Researcher: The surface in question is a mostly helical patch of phosphoribosyl-ATP pyrophosphatase from Rhodobacterales, with a short loop and a mix of aromatic, aliphatic and charged side chains. The binder is a nanobody, numbered sequentially along its chain.

The target is: MKIDDLFQVVEDRAKSDPELSWTAQLLSQGSDKCAEKFGEEAIEIIIEAAKKNKAGLIREAADLLYHFVVMLHSNGVKLSDITDELESRKSKSGIEEKKSRIAQ

The starting nanobody is: QVQLAESGGGLVQPGGSLRLSCSASGGFPRDHFVGWYRQAPGKQRELVASIVGLNYVKTNYADSVKGRFTISRDNVEKRVYLEMNNLKPEDTAVYYCNAQRPLDEYWGQGTQVTVSS

Modelled complex:
């Protein structure tokens, strides 16, 4: 599964009946509640990392990633907004690398 | 695949009490949504009660059961309970346990609750 597939799943479930979909119910409670849920998952992944529990870390990372996307969706943030920000930083690095190679 | 099993249903007189129990093969994941739904003959399945969260446990109830039903989670026994008090004939239905996690949803086969004199 790619990260853009996860954004699509959340977008589709946001249209579901809140009585039948926990994701739709969470989204209907507003962006503050979605952020609170993400924060809960962030604490749990920190605990698993501190315990050096790889299996637990993978489980909590999957939950964190899902709720990260739910929180972004609840604030109108798309995957392209994030990847465009990261790409802008990479382009600056590419310029610096070219300058370094020319000096050699 | 996670399998859910309900128990505790049965026949009870109006004003009586029952406790439903739900267990999951392999236990319930810590912070997943767990809900009790019910479906009476000829009606749509409706949410009765839900519990979610670990550090910030949140419970929700249908208006028709507030004050009479209590959902709880036992992390030692790895079970979710629905305590039903002051039962009424309108509570007669098949009760289903539901568990949800990101990208997954599980249902039990249901347990019959009948409230009749």
């Amino acid at each position: 599964m790619k990260i853009d597939d996860l954004f699509q799943v959340v977008e589709d479930r946001a249209k579901s009946d809140p009585e039948l979909s926990w994701t739709a119910q969470l989204l209907s409670q507003g962006s503050d509640k979605c952020a609170e849920k993400f924060g809960e998952e962030a604490i749990e992944i920190i605990i698993e990392a501190a315990k050096k529990n790889k299996a637990g870390l993978i489980r909590e990372a999957a939950d964190l990633l899902y709720h990260f996307v739910v929180m972004l969706h609840s604030n109108g943030v798309k995957l392209s907004d994030i990847t465009d920000e990261l790409e802008s930083r990479k382009s600056k690095s590419g310029i610096e690398e070219k300058k370094s190679r020319i000096a050699q | 695949q996670v399998q859910l099993a309900e128990s505790g249903g049965g026949l009870v007189q109006p004003g009586g009490s029952l406790r439903l129990s739900c267990s999951a093969s392999g236990g319930f994941p810590r912070d997943h949504f767990v809900g009790w739904y019910r479906q009476a003959p000829g009606k749509q399945r409706e949410l009765v009660a839900s519990i979610v969260g670990l550090n910030y446990v949140k419970t929700n109830y249908a208006d028709s059961v507030k004050g009479r039903f209590t959902i709880s989670r036992d992390n030692v026994e790895k079970r979710v309970y629905l305590e039903m008090n002051n039962l009424k004939p309108e509570d007669t239905a098949v009760y289903y346990c539901n568990a949800q996690r990101p990208l997954d949803e599980y249902w039990g086969q249901g347990t019959q609750v009948t409230v009749s004199s």

Modeller: All structures here are computed, and every verdict on binding comes from a prediction about the interface, with nothing measured.

Researcher: The first swap is P102A, in the binder's CDR3. What does the proline touch?

Modeller: The starting nanobody has no reliable placement on the target, so its contacts are unknown. With alanine, predicted binding is unchanged, and the start remains the current lead.

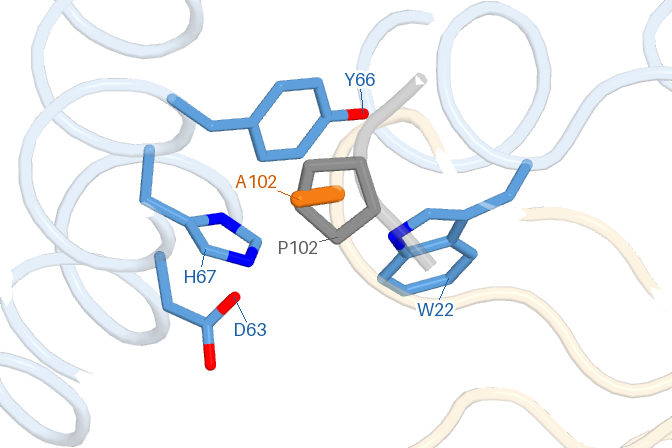
P102A is shown with target Trp22, Asp63, Tyr66 and His67, with the old side chain gray, the new one orange and target residues blue. The close-ups each come from a single predicted structure, whose polar contacts are dashed; some don't hold up in repeat predictions, and the text doesn't count them.

Researcher: What about R30K in CDR1 together with L103W in CDR3?

Modeller: That design ranks worse and is dropped. One swap keeps a positive charge and the other adds a bulky ring, but without a dependable pose I can't assign the loss to either.

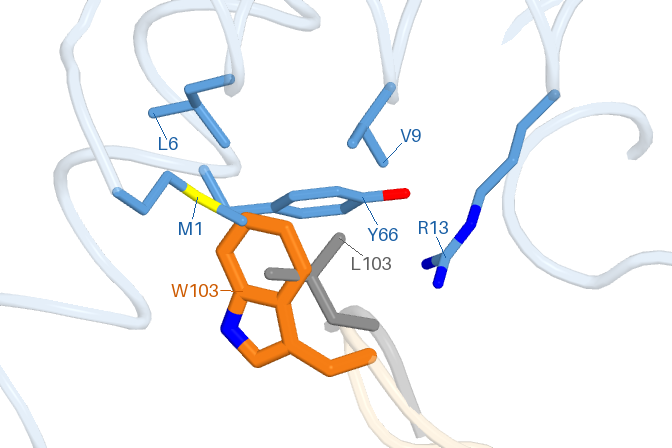
L103W is shown with target Met1, Leu6, Val9, Arg13 and Tyr66.

Researcher: And E105I, which trades a CDR3 acid for a hydrophobic side chain?

Modeller: It ranks about level with the start and isn't kept. The binder's placement is still uncertain.

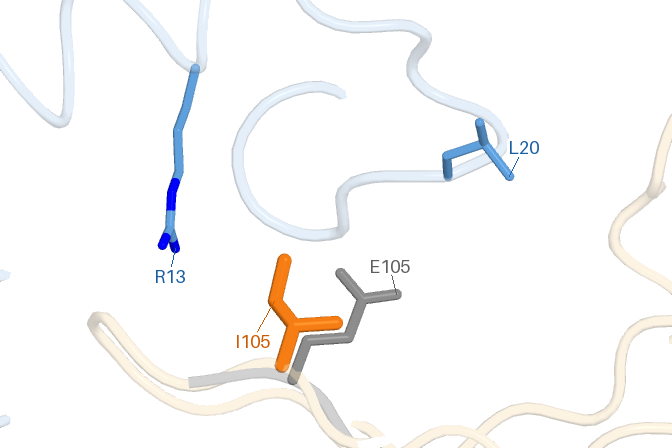
E105I is shown with target Arg13 and Leu20.

Researcher: How does F33D in CDR1 fare alongside P102T?

Modeller: Predicted binding is reduced. Replacing an aromatic ring with a charge could be costly if the position has to be buried, though that is a guess, since the swaps come together and the pose is unresolved.

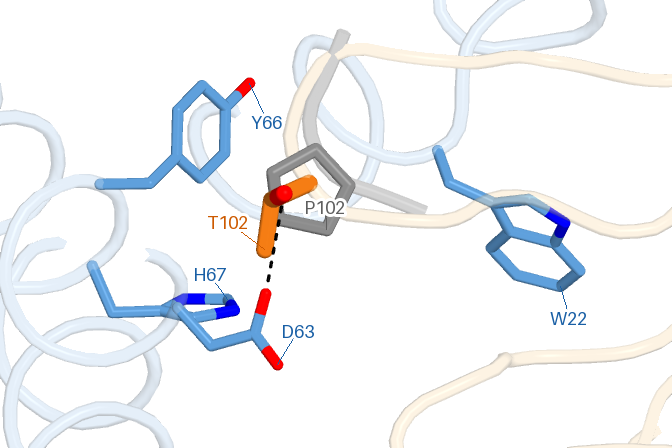
P102T is shown with target Trp22, Asp63, Tyr66 and His67.

Researcher: Next comes D31G in CDR1 with L54F in CDR2.

Modeller: The ranking hardly moves. Removing the acid and adding the ring yields no trustworthy pose, so neither swap is carried forward.

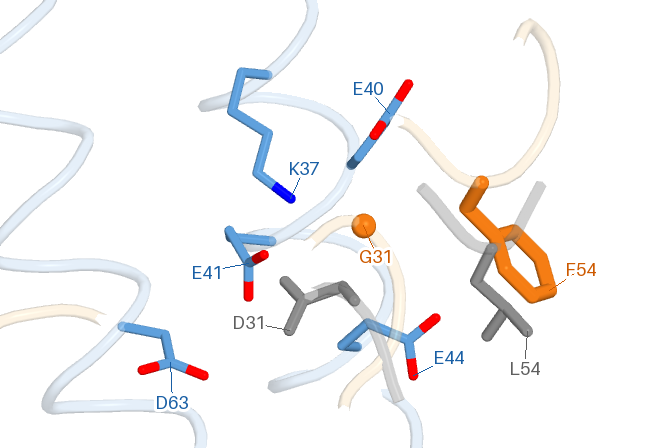
D31G and L54F are shown with target Lys37, Glu40, Glu41, Glu44 and Asp63.

Researcher: What does L103Y do by itself?

Modeller: It ranks worse than the start. Both designs with a large aromatic at binder position 103 lose ground, which suggests that such rings fit poorly there, although no reliable contacts confirm it.

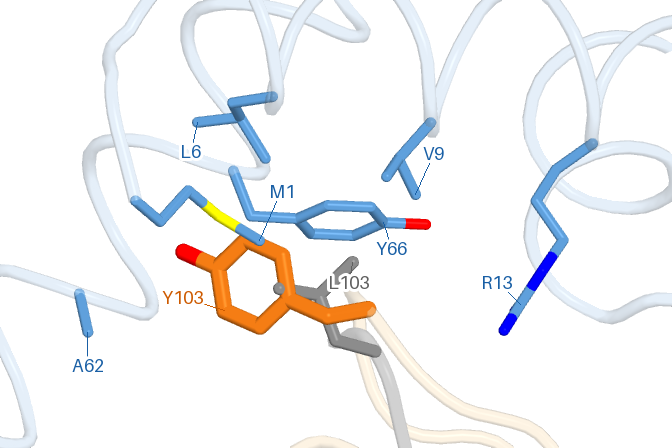
L103Y is shown with target Met1, Leu6, Val9, Arg13, Ala62 and Tyr66.

Researcher: And the neighbouring CDR2 swaps G53D and L54M?

Modeller: Predicted binding is unchanged. An added acid and a more flexible hydrophobic chain leave the placement unsettled, and the start is still the current lead.

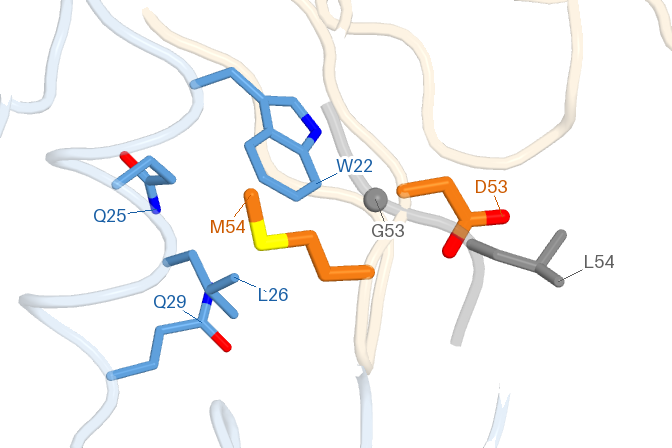
L54M and G53D are shown with target Trp22, Gln25, Leu26 and Gln29, with the old binder laid onto the new pose.

Researcher: What if that leucine becomes polar, with L54N?

Modeller: This design ranks about the same, again with no clear pose. In this background, the prediction seems indifferent to whether binder position 54 is polar or hydrophobic.

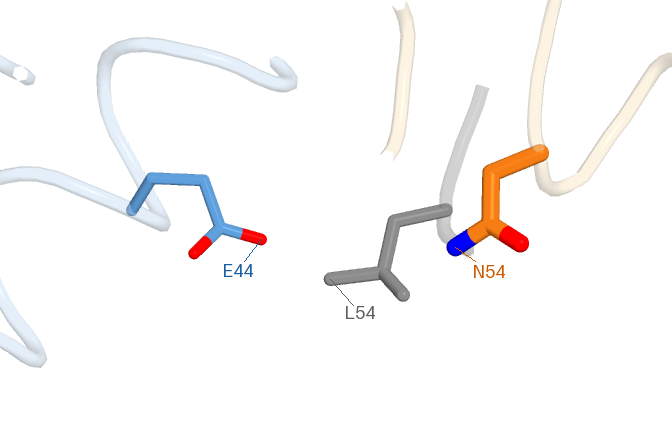
L54N is shown with target Glu44.

Researcher: How about F33M combined with L54F?

Modeller: Predicted binding is improved, and this becomes the current lead. There is now a credible pose, in which binder Met33 rests against target Ser21 and Trp22, while binder Phe54 has no consistent partner. A flexible methionine may fit there better than a rigid ring. L54F brings no gain when paired with D31G, but F33M never appears alone, so the credit stays with the pair.

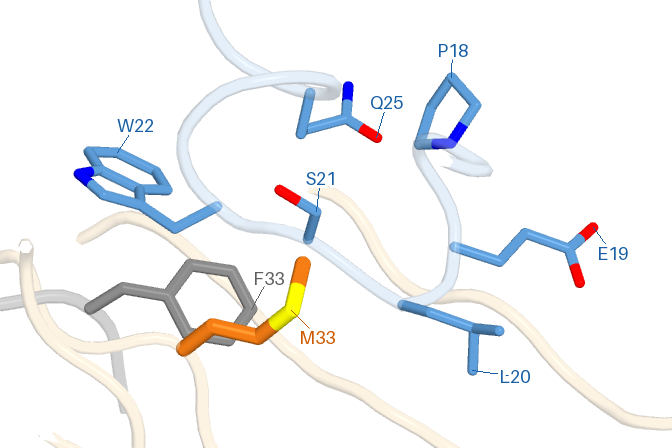
F33M is shown with target Pro18, Glu19, Leu20, Ser21, Trp22 and Gln25.

Researcher: In this lead, binder Pro102 lies against target Trp22 and Tyr66. What does P102A do here?

Modeller: It ranks better and is kept. Ala102 retains both contacts, and its backbone hydrogen-bonds to target Arg13. Elsewhere, binder Phe54 meets target Lys33, binder Asn55 hydrogen-bonds to that lysine, and binder Arg101 settles against target Trp22. Removing proline's ring probably lets the loop adjust. The same swap makes no difference in the starting nanobody, so its value depends on the surrounding sequence.

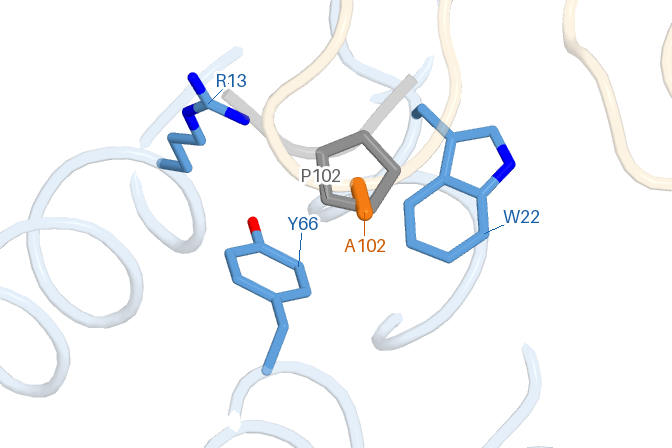
P102A is shown with target Arg13, Trp22 and Tyr66.

Researcher: Lys58, in the binder's CDR2, only grazes target Gln25. What about K58I?

Modeller: Predicted binding is unchanged, so lysine stays. Isoleucine sits more firmly against Gln25, but that extra contact with a polar side chain appears to be worth little.

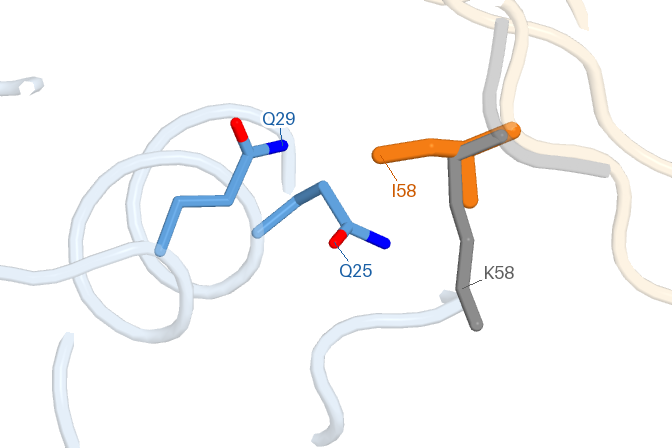
K58I is shown with target Gln25 and Gln29.

Researcher: H32A removes a CDR1 ring that just brushes target Trp22. How does it rank?

Modeller: Better, and it joins the current lead. Ala32 has equally faint contact with Trp22, while binder Asn55 shifts its hydrogen bond from target Lys33 to Glu36. The local contacts don't explain the gain; perhaps a smaller side chain gives the loops room to settle.

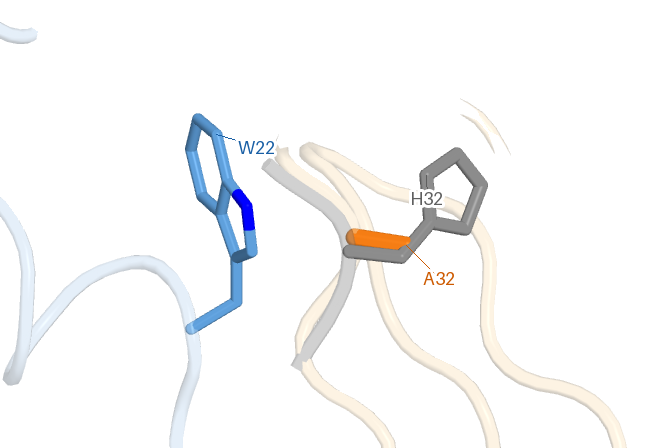
H32A is shown with target Trp22.

Researcher: Binder Arg30 makes glancing contact with target Glu40. What happens with R30S?

Modeller: The design ranks level with the current lead and is set aside. Serine has no lasting target contact, and binder Asn55 switches back from target Glu36 to Lys33. The arginine's charge seems to contribute little.

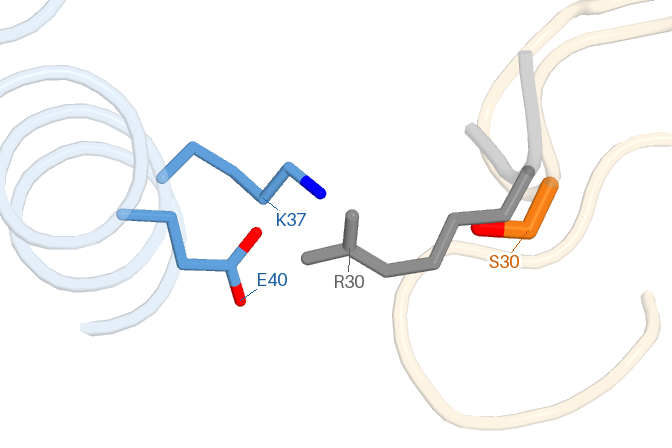
R30S is shown with target Lys37 and Glu40.

Researcher: A102V enlarges the binder alanine that touches target Trp22 and Tyr66 and bonds to Arg13. What follows?

Modeller: Predicted binding holds steady, and alanine stays. Valine preserves those interactions, while binder Met33 gains contact with target Leu20, and binder Lys58 with target Gln25. The site apparently accepts either small hydrophobic residue, as the hydrogen bond comes from the backbone.

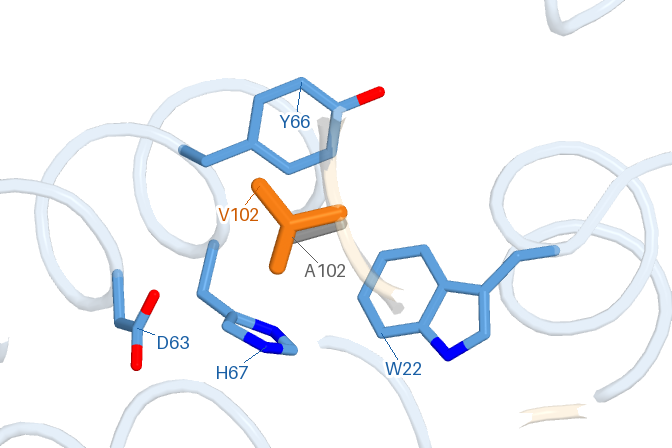
A102V is shown with target Trp22, Asp63, Tyr66 and His67.

Researcher: Now take Y56T with L103I. Binder Tyr56, in CDR2, has no regular target partner, and Leu103 leans on target Tyr66.

Modeller: Together they improve predicted binding, and both enter the current lead. Thr56 likewise makes no persistent contact. Ile103 keeps Tyr66, reaches target Met1 and forms a backbone hydrogen bond to target Arg13. Those contacts suggest that isoleucine's shape suits this hydrophobic spot, but an indirect contribution from Y56T can't be excluded.

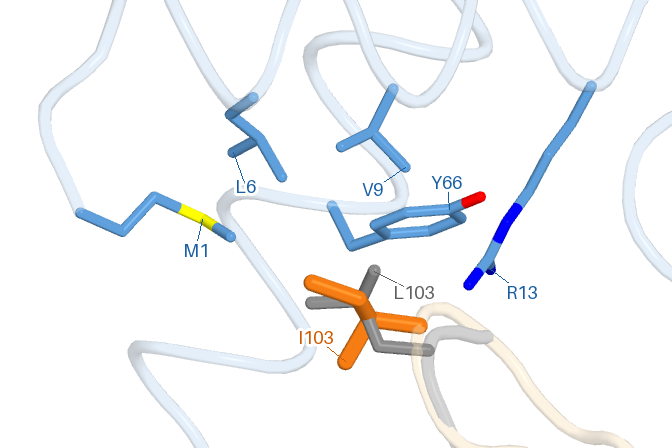
L103I is shown with target Met1, Leu6, Val9, Arg13 and Tyr66.

Researcher: What about F54Y with R101T? By now binder Phe54 nestles among target Trp22, Gln25, Leu26, Gln29, Lys33 and Lys37. Binder Arg101, in CDR3, lies against Trp22 and forms salt bridges with target Glu41 and Asp63.

Modeller: That design ranks far worse and is discarded. Tyr54 has no stable hold on the target, and Thr101 scarcely reaches Trp22, with the salt bridges gone. Binder Asp31 also loses its packing against target Lys37, Val52 its contact with target Gln25, and Asn55 its bond to target Glu36. Threonine is too short and lacks the charge to replace arginine, and tyrosine's hydroxyl may be hard to accommodate where phenylalanine fits. Either swap, or both, could drive the loss.

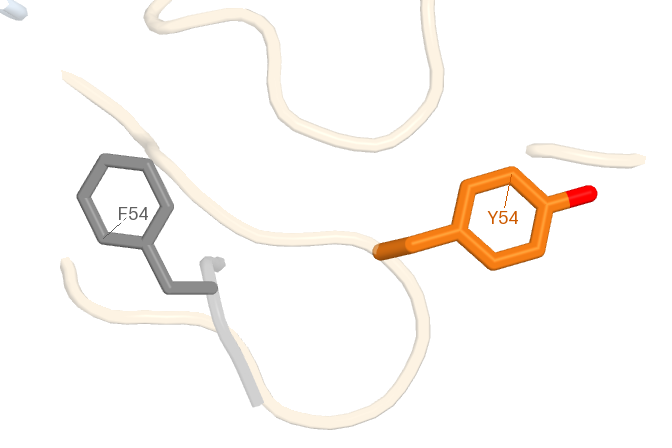
F54Y is shown with the old binder laid onto the new pose and no target residue near enough to draw.

Researcher: Binder Asn55 hydrogen-bonds to target Glu36, and binder Lys58 skims target Gln25. How do N55D and K58S fare?

Modeller: They leave predicted binding unchanged, and neither is kept. Asp55 forms a salt bridge with target Lys33 but sits near the negative Glu36, so attraction and repulsion may cancel. Ser58 still only skims Gln25. A close approach between like charges, binder Asp31 and target Glu41, also disappears.

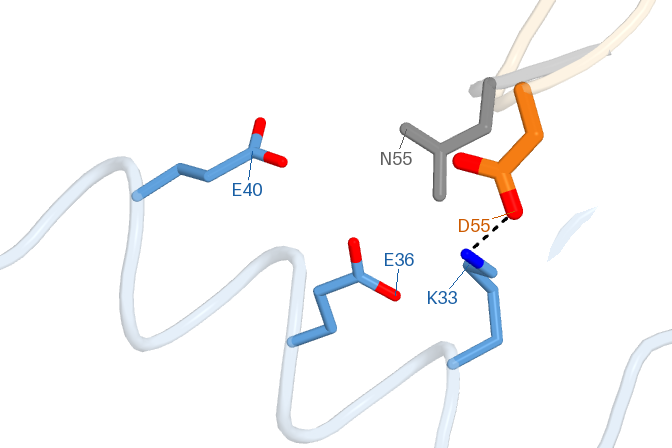
N55D is shown with target Lys33, Glu36 and Glu40.

Researcher: And K58I on the current lead, where the lysine has that same light contact with Gln25?

Modeller: It ranks about the same, so the lead stands. Ile58 lightly touches target Gln25 and Gln29. Binder Ser50 gains a hydrogen bond to the backbone of target Glu19, while binder Asn55 loses its bond to Glu36. Position 58 looks peripheral, given how little any replacement there matters.

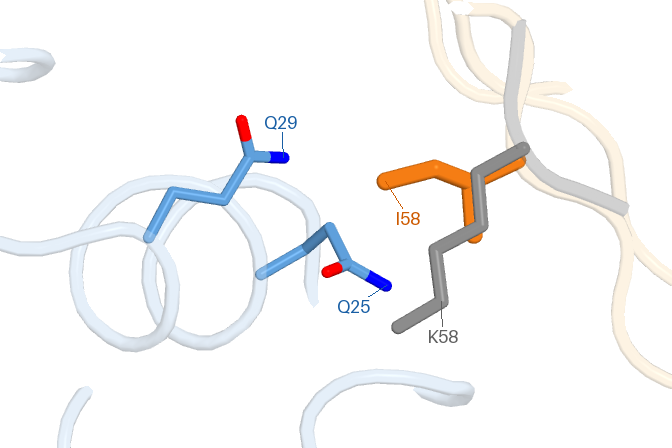
K58I is shown with target Gln25 and Gln29.

Researcher: Gly53, in the binder's CDR2, has no sustained target contact. What does G53V do?

Modeller: Predicted binding is unchanged, and glycine stays. Valine finds no partner either. Binder Asp31 is no longer close to target Glu41, but binder Asn55 loses its bond to target Glu36, possibly an even trade.

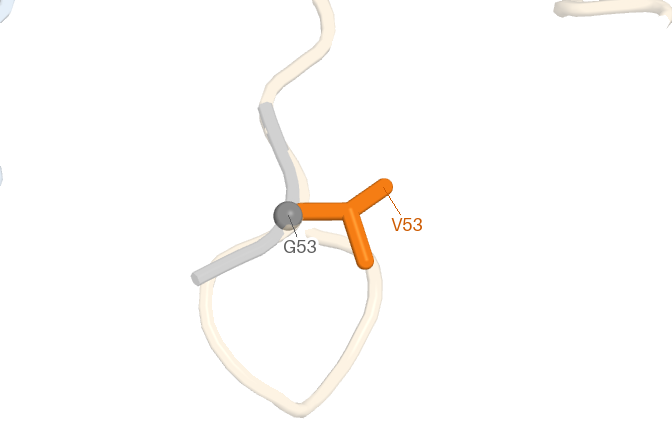
G53V is shown with no target residue near enough to draw.

Researcher: Which design is best overall?

Modeller: The one carrying H32A, F33M, L54F, Y56T, P102A and L103I. It ranks far better than the start, and its interface is predicted with confidence.

Its sequence is: QVQLAESGGGLVQPGGSLRLSCSASGGFPRDAMVGWYRQAPGKQRELVASIVGFNTVKTNYADSVKGRFTISRDNVEKRVYLEMNNLKPEDTAVYYCNAQRAIDEYWGQGTQVTVSS

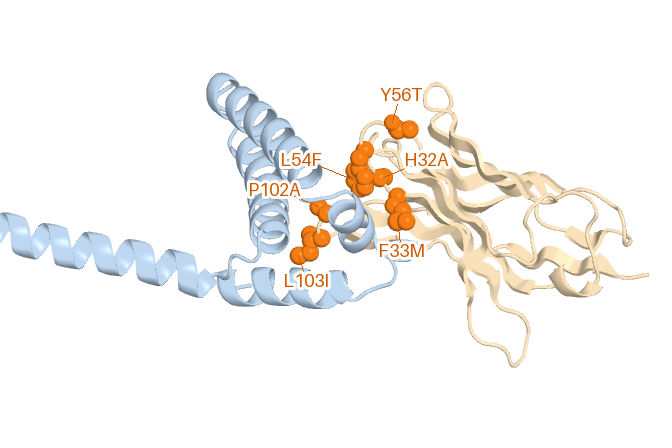
The whole final complex is shown with the target pale blue, the binder pale orange and side chains that differ from the start as orange spheres.

Researcher: So what does this target want from a binder?

Modeller: The predictions favor surrounding target Trp22 with side chains from all the CDRs. That means a flexible hydrophobic methionine at binder position 33, a phenylalanine at 54, and an arginine at 101 that also reaches target Glu41 and Asp63. They favor alanine or valine at 102 and an aliphatic isoleucine at 103, with both positions resting on target Tyr66 and bonding through the backbone to Arg13. At binder position 32, small alanine is preferred to histidine.

In support, binder Asp31 pairs with target Lys37, and binder Gln100 hydrogen-bonds to the backbone of target Leu20 and Trp22. Framework residues Tyr37, Leu47 and Asn60 cover the target loop at Glu19 and Leu20. No swap isolates these supporting roles.

The predictions argue against large aromatics at binder position 103, proline at 102 once the pose is established, and the pairs F33D with P102T and, above all, F54Y with R101T. The swaps tried at 30, 53, 55 and 58 bring no gain in predicted binding, even when they add a contact.